# A nanobody against a fibronectin type-III domain of human receptor-type tyrosine-protein phosphatase C

Target domain: PPSQVWNMTVSMTSDNSMHVKCRPPRDRNGPHERYHLEVEAGNTLVRNESHKNCDFRVKDLQYSTDYTFKAYFHNGDYPGEPFILHHSTSYNS

Starting nanobody (VHH): QVQLVESGGGLVQSGDSLRLSCTASGRTSGLLLMGWYRQAPGKRRELVADISSTGSIIYADSVKGRFTISRDNTKDTVYLQMNSLKPEDTAVYYCNAFNFSERRSYWGKGTQVTVSS

Modelled complex:
Amino acid sequence: PPSQVWNMTVSMTSDNSMHVKCRPPRDRNGPHERYHLEVEAGNTLVRNESHKNCDFRVKDLQYSTDYTFKAYFHNGDYPGEPFILHHSTSYNS
Amino acid sequence: QVQLVESGGGLVQSGDSLRLSCTASGRTSGLLLMGWYRQAPGKRRELVADISSTGSIIYADSVKGRFTISRDNTKDTVYLQMNSLKPEDTAVYYCNAFNFSERRSYWGKGTQVTVSS
Repeated sequence: PPSQVWNMTVSMTSDNSMHVKCRPPRDRNGPHERYHLEVEAGNTLVRNESHKNCDFRVKDLQYSTDYTFKAYFHNGDYPGEPFILHHSTSYNS
Repeated sequence: QVQLVESGGGLVQSGDSLRLSCTASGRTSGLLLMGWYRQAPGKRRELVADISSTGSIIYADSVKGRFTISRDNTKDTVYLQMNSLKPEDTAVYYCNAFNFSERRSYWGKGTQVTVSS
């Protein structure tokens, strides 16, 4: 399986939007590369995205809400362990 | 468990087209990513194309402009339209799917595509 992604960051791009980035795993260990992002509010999955680069623009989140961002690499055969960060949205201004 | 069944392979001439399809059955909720890989004799298996449930697509450089991947989420089916086929496209084509809720990948048994000069 691939190693974990690293240097993951989550930053606000608006009161209810986030920019999620990470760096590729050191060991991809497979034929393909896809980055997956799972976004949860509490225990509820609210977004599930898959891109060729670890660069996600998450829009239209609920305001004043705590979210969990889980990013991981998939090499075609196996997913890597998720890197997990928490971040909250702001008030609706 | 998820089962993947490919169809559409065959023998064609250079310049011809083929359309591959792959249908997933079983516990198909959570299929995030579906796609196609190929393996020619003596070569490593390589990505051809994949497509996410929300429509994000990756193509290998060698097939861009010639192949088109599409997906019907209501039928859990992925398609590969292969145009302008070349002898170097000769390979066994494997369907692949990733189920995010199980965190598990599945592979089909493969379908042979042979392109003669």

The site spans target strands carrying Arg34, His36, Glu38, Asn48, Ser50, Tyr72 and His74, with adjoining loops around His32 and Asp77. Numbering is sequential along each chain and follows no antibody scheme.

The binder's CDR2 and nearby framework gather around target His32 and Arg34. In CDR1, Leu33 rests against the same arginine and Leu32 lies on the strands. CDR3 covers the target's aromatic patch of His36, Tyr72 and His74 and reaches the Asp77 loop.

All structures and binding changes here are computed, not measured in the lab. Each mutant is built on the best design so far, called the working design, and compared with it.

## The aromatic patch and the Arg34 region

The first mutant combines p.Asp50Glu and p.Phe98Asn and is strongly disfavored by the calculation. Binder Asp50 starts with a hydrogen bond to target His32 and a salt bridge to Arg34, while binder Phe98 lies against the aromatic patch and target Pro79. The mutant has no reliable placement. A longer acid may fit poorly, or the ring may be missed, but the effects cannot be separated.

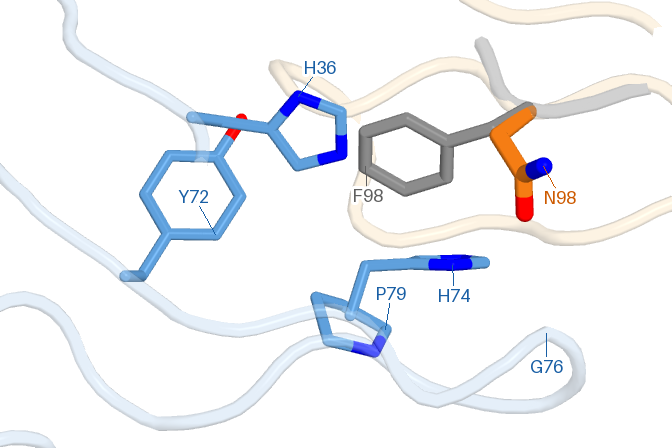
The p.Phe98Asn edit laid onto the earlier pose, with the old side chain gray, the new one orange, and target His36, Tyr72, His74, Gly76 and Pro79 blue. Only one of the repeated predictions is pictured each time, with dashes for its possible hydrogen bonds; the text counts only contacts that most of the models share.

Pairing p.Ser56Val with p.Ile58Val in CDR2 is also heavily disfavored. Binder Ser56 hydrogen-bonds to target Arg34 and the Ser50 backbone, and binder Ile58 nestles against target His32, Arg34 and Lys52. Valine removes a hydroxyl at one position and shortens the other. Either could explain why no dependable complex emerges.

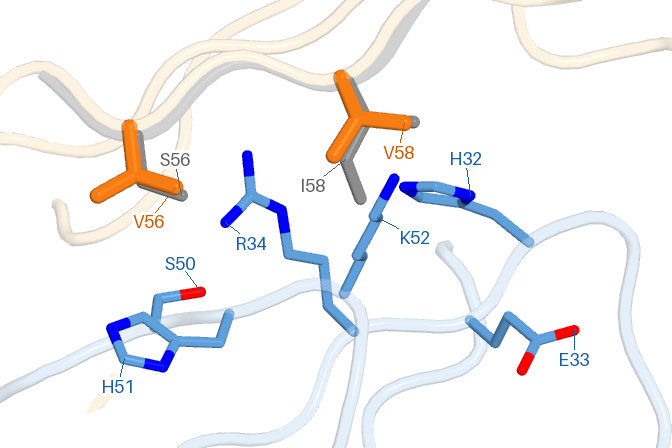
The p.Ser56Val and p.Ile58Val edits laid onto the earlier pose, near target His32, Arg34, Ser50 and Lys52.

With p.Ser52Asn and p.Phe98Trp, predicted binding falls sharply. Binder Ser52 only grazes target Arg34 and Ser50, whereas Phe98 is well seated on the aromatic patch. Both replacements are larger, so crowding is plausible, though the mutant's position is too uncertain to show it.

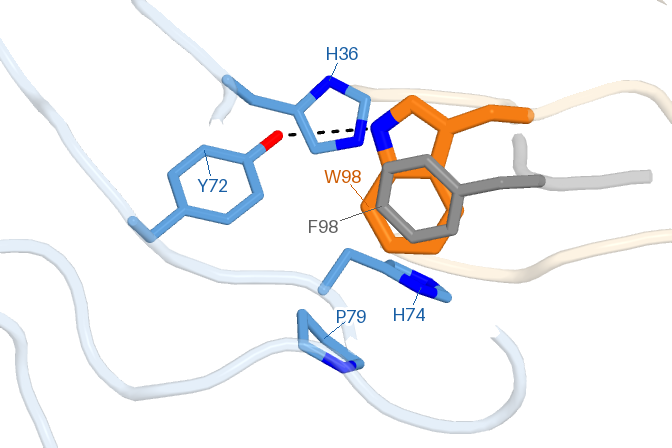
The p.Phe98Trp edit beside target His36, Tyr72, His74 and Pro79.

The mutant carrying p.Ser56Asn and p.Phe100Ser is favored by the calculation and becomes the working design. Binder Asn56 keeps the hydrogen bonding to target Arg34 and trades the Ser50 backbone bond for contact with His51. In CDR3, Phe100 leans on target Leu45 and Asn48, while its replacement hydrogen-bonds to Asn48.

Polar side chains may suit this largely polar surface, but neither edit can be credited alone. The gain comes even though binder Asn96, Ser105 and Trp107 each lose contact of some kind with target Gly76 or Asp77.

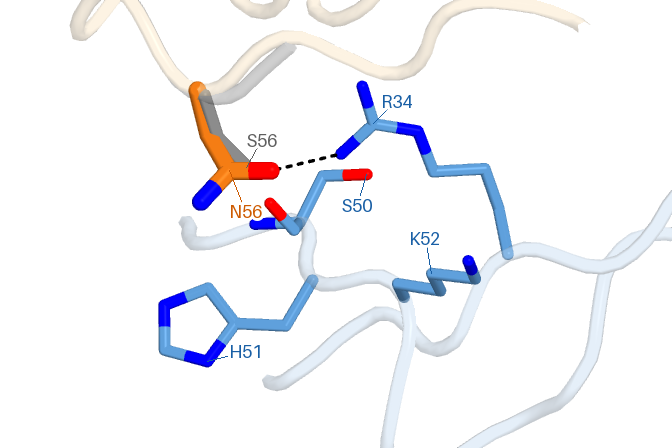
The p.Ser56Asn edit beside target Arg34, Ser50, His51 and Lys52.

Next come p.Asp50Leu and p.Thr54Pro, disfavored by a wide margin. Leucine cannot reproduce the bonds from binder Asp50 to target His32 and Arg34. Binder Thr54 hardly reaches target Glu49, but proline could reshape CDR2. No trustworthy structure is available to decide between these explanations.

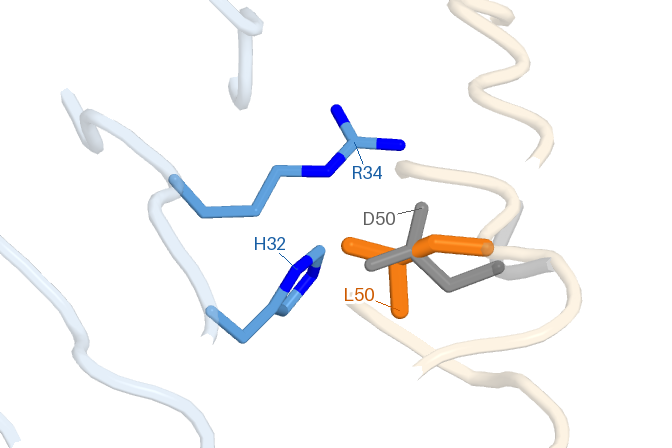
The p.Asp50Leu edit laid onto the earlier pose, with target His32 and Arg34.

## The strand face and its margins

Together, p.Leu32Asp and p.Asp50Glu are strongly disfavored. Binder Leu32 lies across target His36, Asn48 and Ser50, where aspartate would exchange nonpolar cover for a charge. Glutamate at binder position 50 preserves the charge facing target Arg34 but alters its reach. The mutant finds no convincing orientation, so both remain suspects.

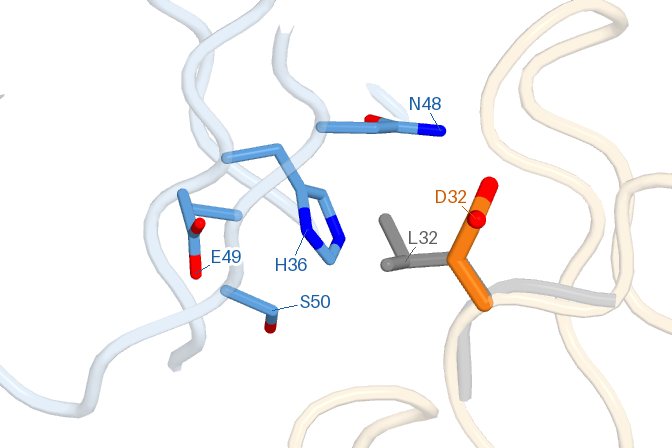
The p.Leu32Asp edit laid onto the earlier pose, with target His36, Asn48, Glu49 and Ser50.

Combining p.Leu32Asp with p.Asn56Leu likewise falls far behind in the calculation. Besides the added charge in CDR1, this mutant loses the amide of binder Asn56, a hydrogen-bonding partner of target Arg34. That loss may contribute, although the new contacts cannot be read with confidence.

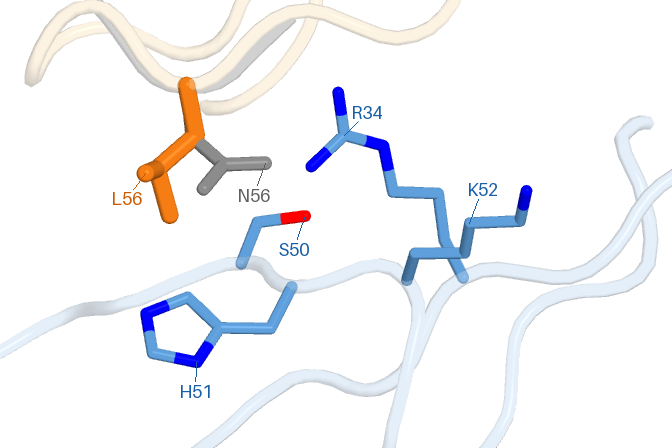
The p.Asn56Leu edit laid onto the earlier pose, with target Arg34, Ser50, His51 and Lys52.

The edits p.Ser52Thr and p.Arg103Lys are favored, and both are carried forward. Binder Thr52, like serine, only brushes target Arg34 and Ser50. Binder Arg103, which bridges to target Glu38 in the starting design, by now sits against Pro79 and bonds to the Gly80 backbone. Lys103 recovers the Glu38 salt bridge and rests on target Tyr72, a plausible but unisolated source of the gain.

Elsewhere, binder Tyr37 meets target Pro31, and binder Asn96 and Ser105 regain their lost contacts. Binder Leu32 eases away from target Asn48 and Ser50, and binder Asn56 from target His51.

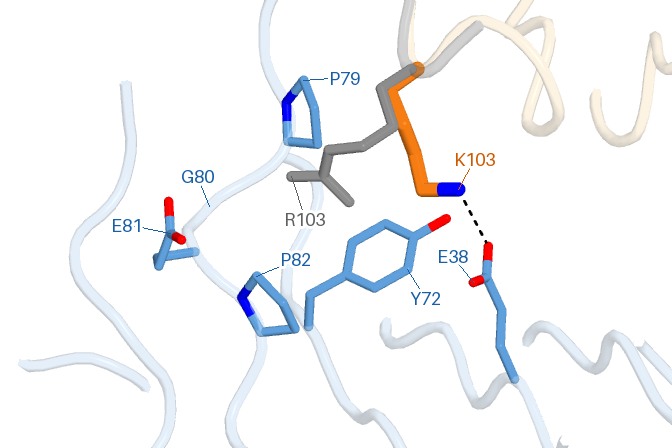
The p.Arg103Lys edit among target Glu38, Tyr72, Pro79 and Gly80.

On its own, p.Leu32Phe leaves predicted binding essentially unchanged, so leucine stays. Binder Leu32 now only skims target His36, Asn48 and Ser50, while phenylalanine presses against these and Glu49. There appears to be room for a ring, but the added contact brings no clear benefit.

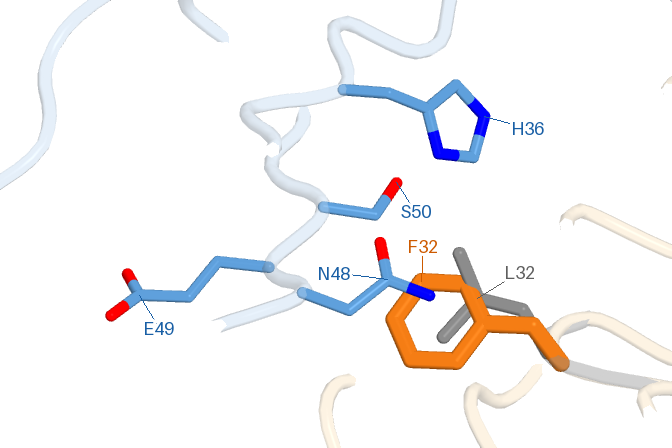
The p.Leu32Phe edit beside target His36, Asn48, Glu49 and Ser50.

A mutant with p.Thr52Asn and p.Asn56Gln is heavily disfavored. Binder Thr52 is marginal to the interface, while Asn56 bonds to target Arg34. Glutamine carries the same amide farther out, which may spoil that geometry. However, the complex is poorly defined, and Asn52, also present in an earlier disfavored mutant, could be responsible.

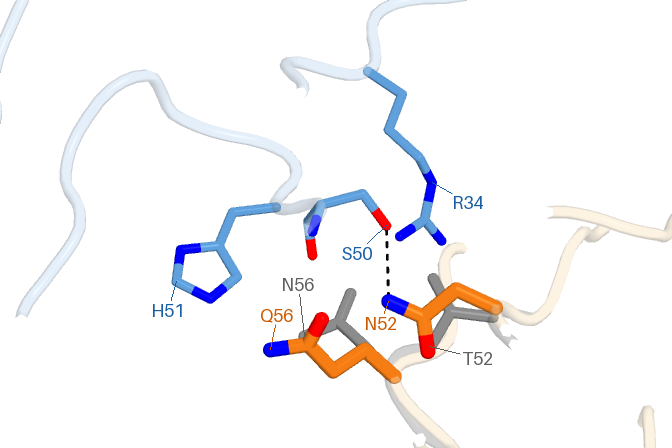
The p.Thr52Asn and p.Asn56Gln edits near target Arg34, Ser50 and His51.

The single edit p.Ile58Lys is strongly disfavored by the calculation. Isoleucine offers a nonpolar surface to target His32, Arg34 and Lys52, and with lysine the binder has no settled placement. A likely reason is that the edit removes branched packing while bringing a positive charge beside basic residues.

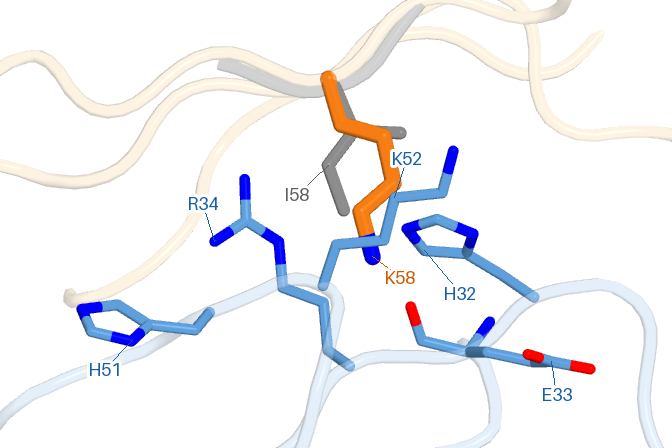
The p.Ile58Lys edit laid onto the earlier pose, near target His32, Arg34 and Lys52.

For p.Leu32Ala, the calculation gives a large setback. The light contact of binder Leu32 with target His36, Asn48 and Ser50 shrinks to a faint touch on Asn48. So small a change does not explain the result. Leucine's bulk may instead support the binder's own loops.

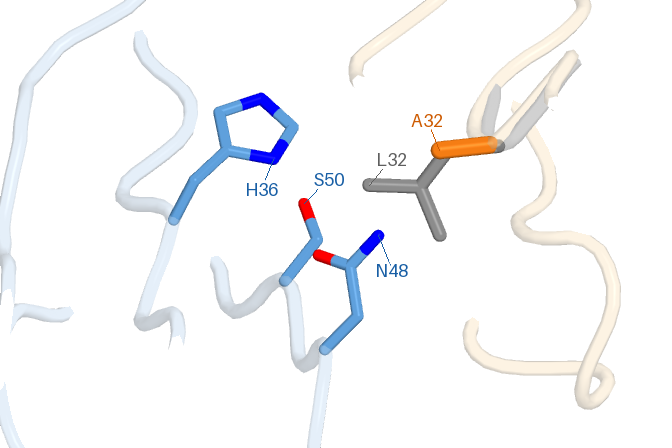
The p.Leu32Ala edit beside target His36, Asn48 and Ser50.

## CDR3 and its neighbors, from Asn48 to the Asp77 loop

Introducing p.Ile57Glu with p.Lys103Tyr is sharply disfavored. Binder Ile57 scarcely meets target Arg34, and glutamate there makes no lasting contact. Binder Tyr103 lies against target Pro79 and Pro82, giving up the Glu38 salt bridge and Tyr72 contact, while binder Ser105 stops packing against target Asp77. The lost charge pair is a reasonable explanation, though Glu57 may contribute.

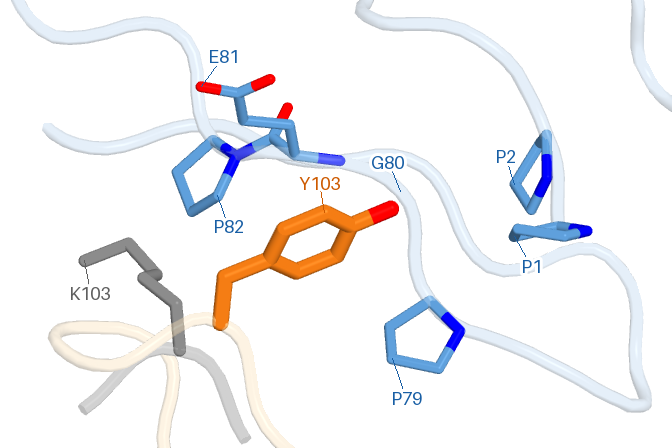
The p.Lys103Tyr edit, with the old binder laid onto the new pose, near target Pro79, Gly80, Glu81 and Pro82.

When p.Phe98His accompanies p.Lys103Tyr, the prediction is again far poorer. Histidine offers the aromatic patch a smaller, more polar ring, and tyrosine cannot form a salt bridge with target Glu38. With no reliable complex, the share due to histidine is unknown.

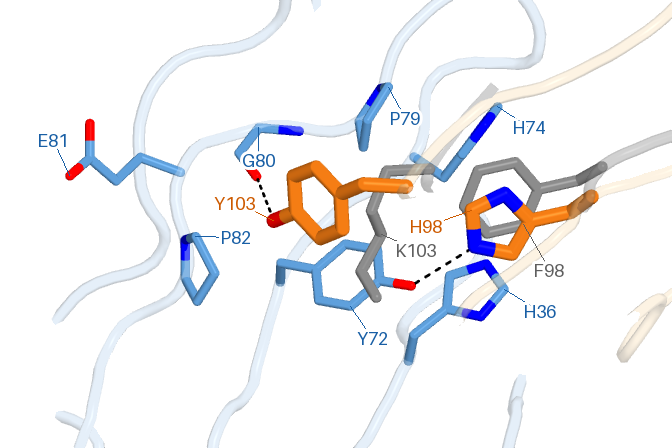
The p.Phe98His and p.Lys103Tyr edits near target His36, Tyr72, His74, Pro79 and Pro82.

The combination of p.Leu32Phe and p.Phe98Asp is strongly disfavored. Since Phe32 alone is neutral in this working design, the evidence points to Asp98. The mutant cannot be placed with confidence, but a small acid is presumably a poor substitute for a ring spanning target His36, Tyr72, His74 and Pro79.

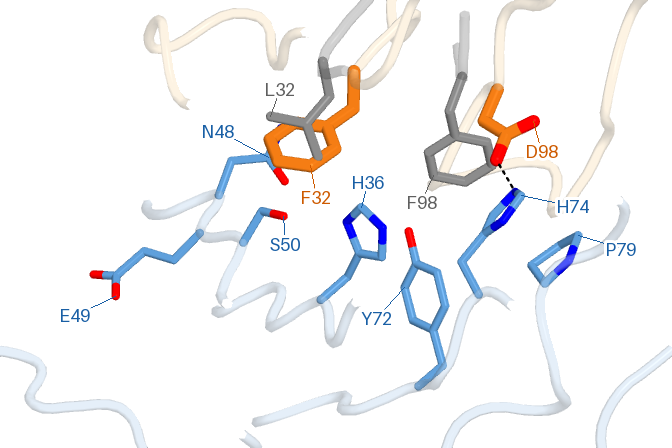
The p.Leu32Phe and p.Phe98Asp edits near target His36, Asn48, Tyr72, His74 and Pro79.

With p.Ile58Leu and p.Ser105Asn, the mutant trails the working design by a wide computed margin. Binder Ser105 hydrogen-bonds to target His74 and the Asp77 backbone, a spacing that asparagine may overshoot. Leucine changes the branching that fits against target His32, Arg34 and Lys52. Either could account for the lack of a well-defined complex.

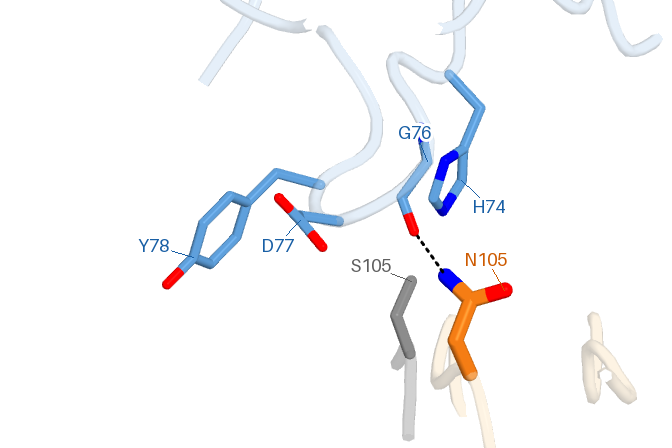
The p.Ser105Asn edit beside target His74, Gly76, Asp77 and Tyr78.

Tested alone, p.Leu32Asp is heavily disfavored by the calculation. Binder Asp32 replaces leucine's glancing contacts with a hydrogen bond to target Asn48, and binder Lys103 gains contact with target Pro79, yet these do not compensate. Read alongside alanine and phenylalanine, this suggests that position 32 needs nonpolar bulk more than a polar bond.

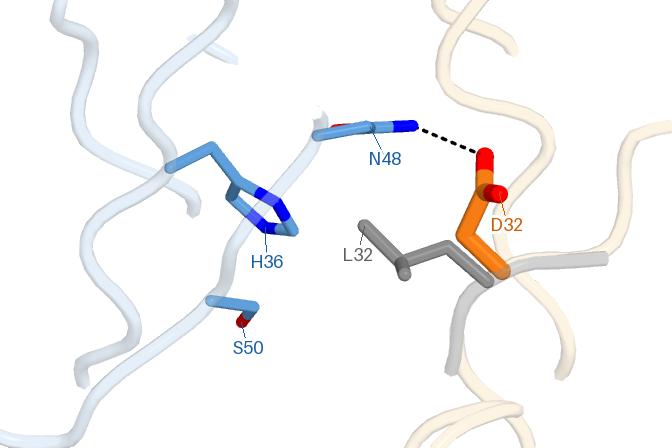
The p.Leu32Asp edit beside target His36, Asn48 and Ser50.

The edit p.Ser105Thr is favored by the calculation and joins the working design. Threonine retains serine's hydrogen bonds to target His74 and the Asp77 backbone, still rests against Asp77, and adds packing against His74. Its extra methyl group probably fills space by the histidine ring while leaving the hydroxyl in place.

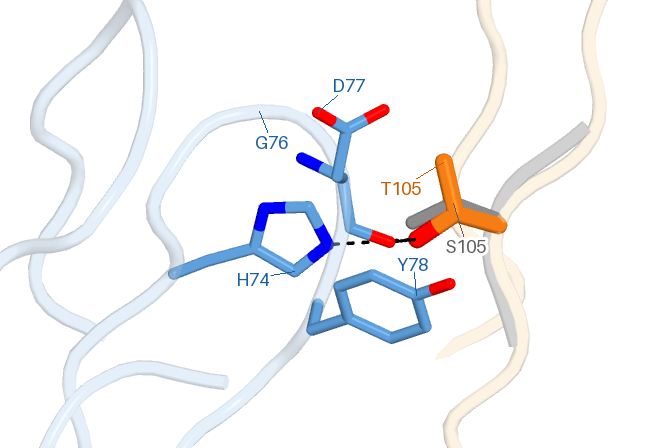
The p.Ser105Thr edit beside target His74, Gly76, Asp77 and Tyr78.

## The whole interface

The best design overall carries p.Ser52Thr, p.Ser56Asn, p.Phe100Ser, p.Arg103Lys and p.Ser105Thr. The calculation strongly favors it over the start, and its interface is predicted with confidence.

Final nanobody: QVQLVESGGGLVQSGDSLRLSCTASGRTSGLLLMGWYRQAPGKRRELVADITSTGNIIYADSVKGRFTISRDNTKDTVYLQMNSLKPEDTAVYYCNAFNSSEKRTYWGKGTQVTVSS

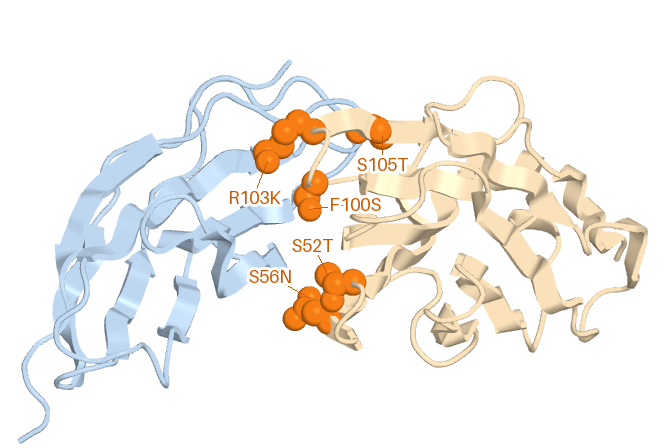
The final complex, with the target pale blue, the binder pale orange and side chains that differ from the start as orange spheres.

Around target His32 and Arg34, the predictions favor short polar side chains with nonpolar support. Binder Asp50 supplies the acid and Asn56 adds hydrogen bonds, surrounded by Leu33, Tyr37, Leu47 and Ile58. Lysine at position 58 is strongly disfavored. Mutants that replace Asp50, or put valine, leucine or glutamine at 56, also fare poorly, although each contains a second edit.

In CDR3, the predictions favor keeping Phe98 on the aromatic patch, Lys103 beside target Glu38 and Tyr72, and Thr105 between target His74 and Asp77. Binder Ser100 bonds to target Asn48, and binder Asn96 and framework Trp107 hold the Asp77 loop. Of the retained edits, only Thr105 has its benefit isolated.

Binder position 32 does best in the predictions with leucine or phenylalanine, however little contact it appears to make. They argue against alanine or aspartate there, and for caution with tyrosine at 103 or any replacement of Phe98. An added contact alone is no assurance of better predicted binding.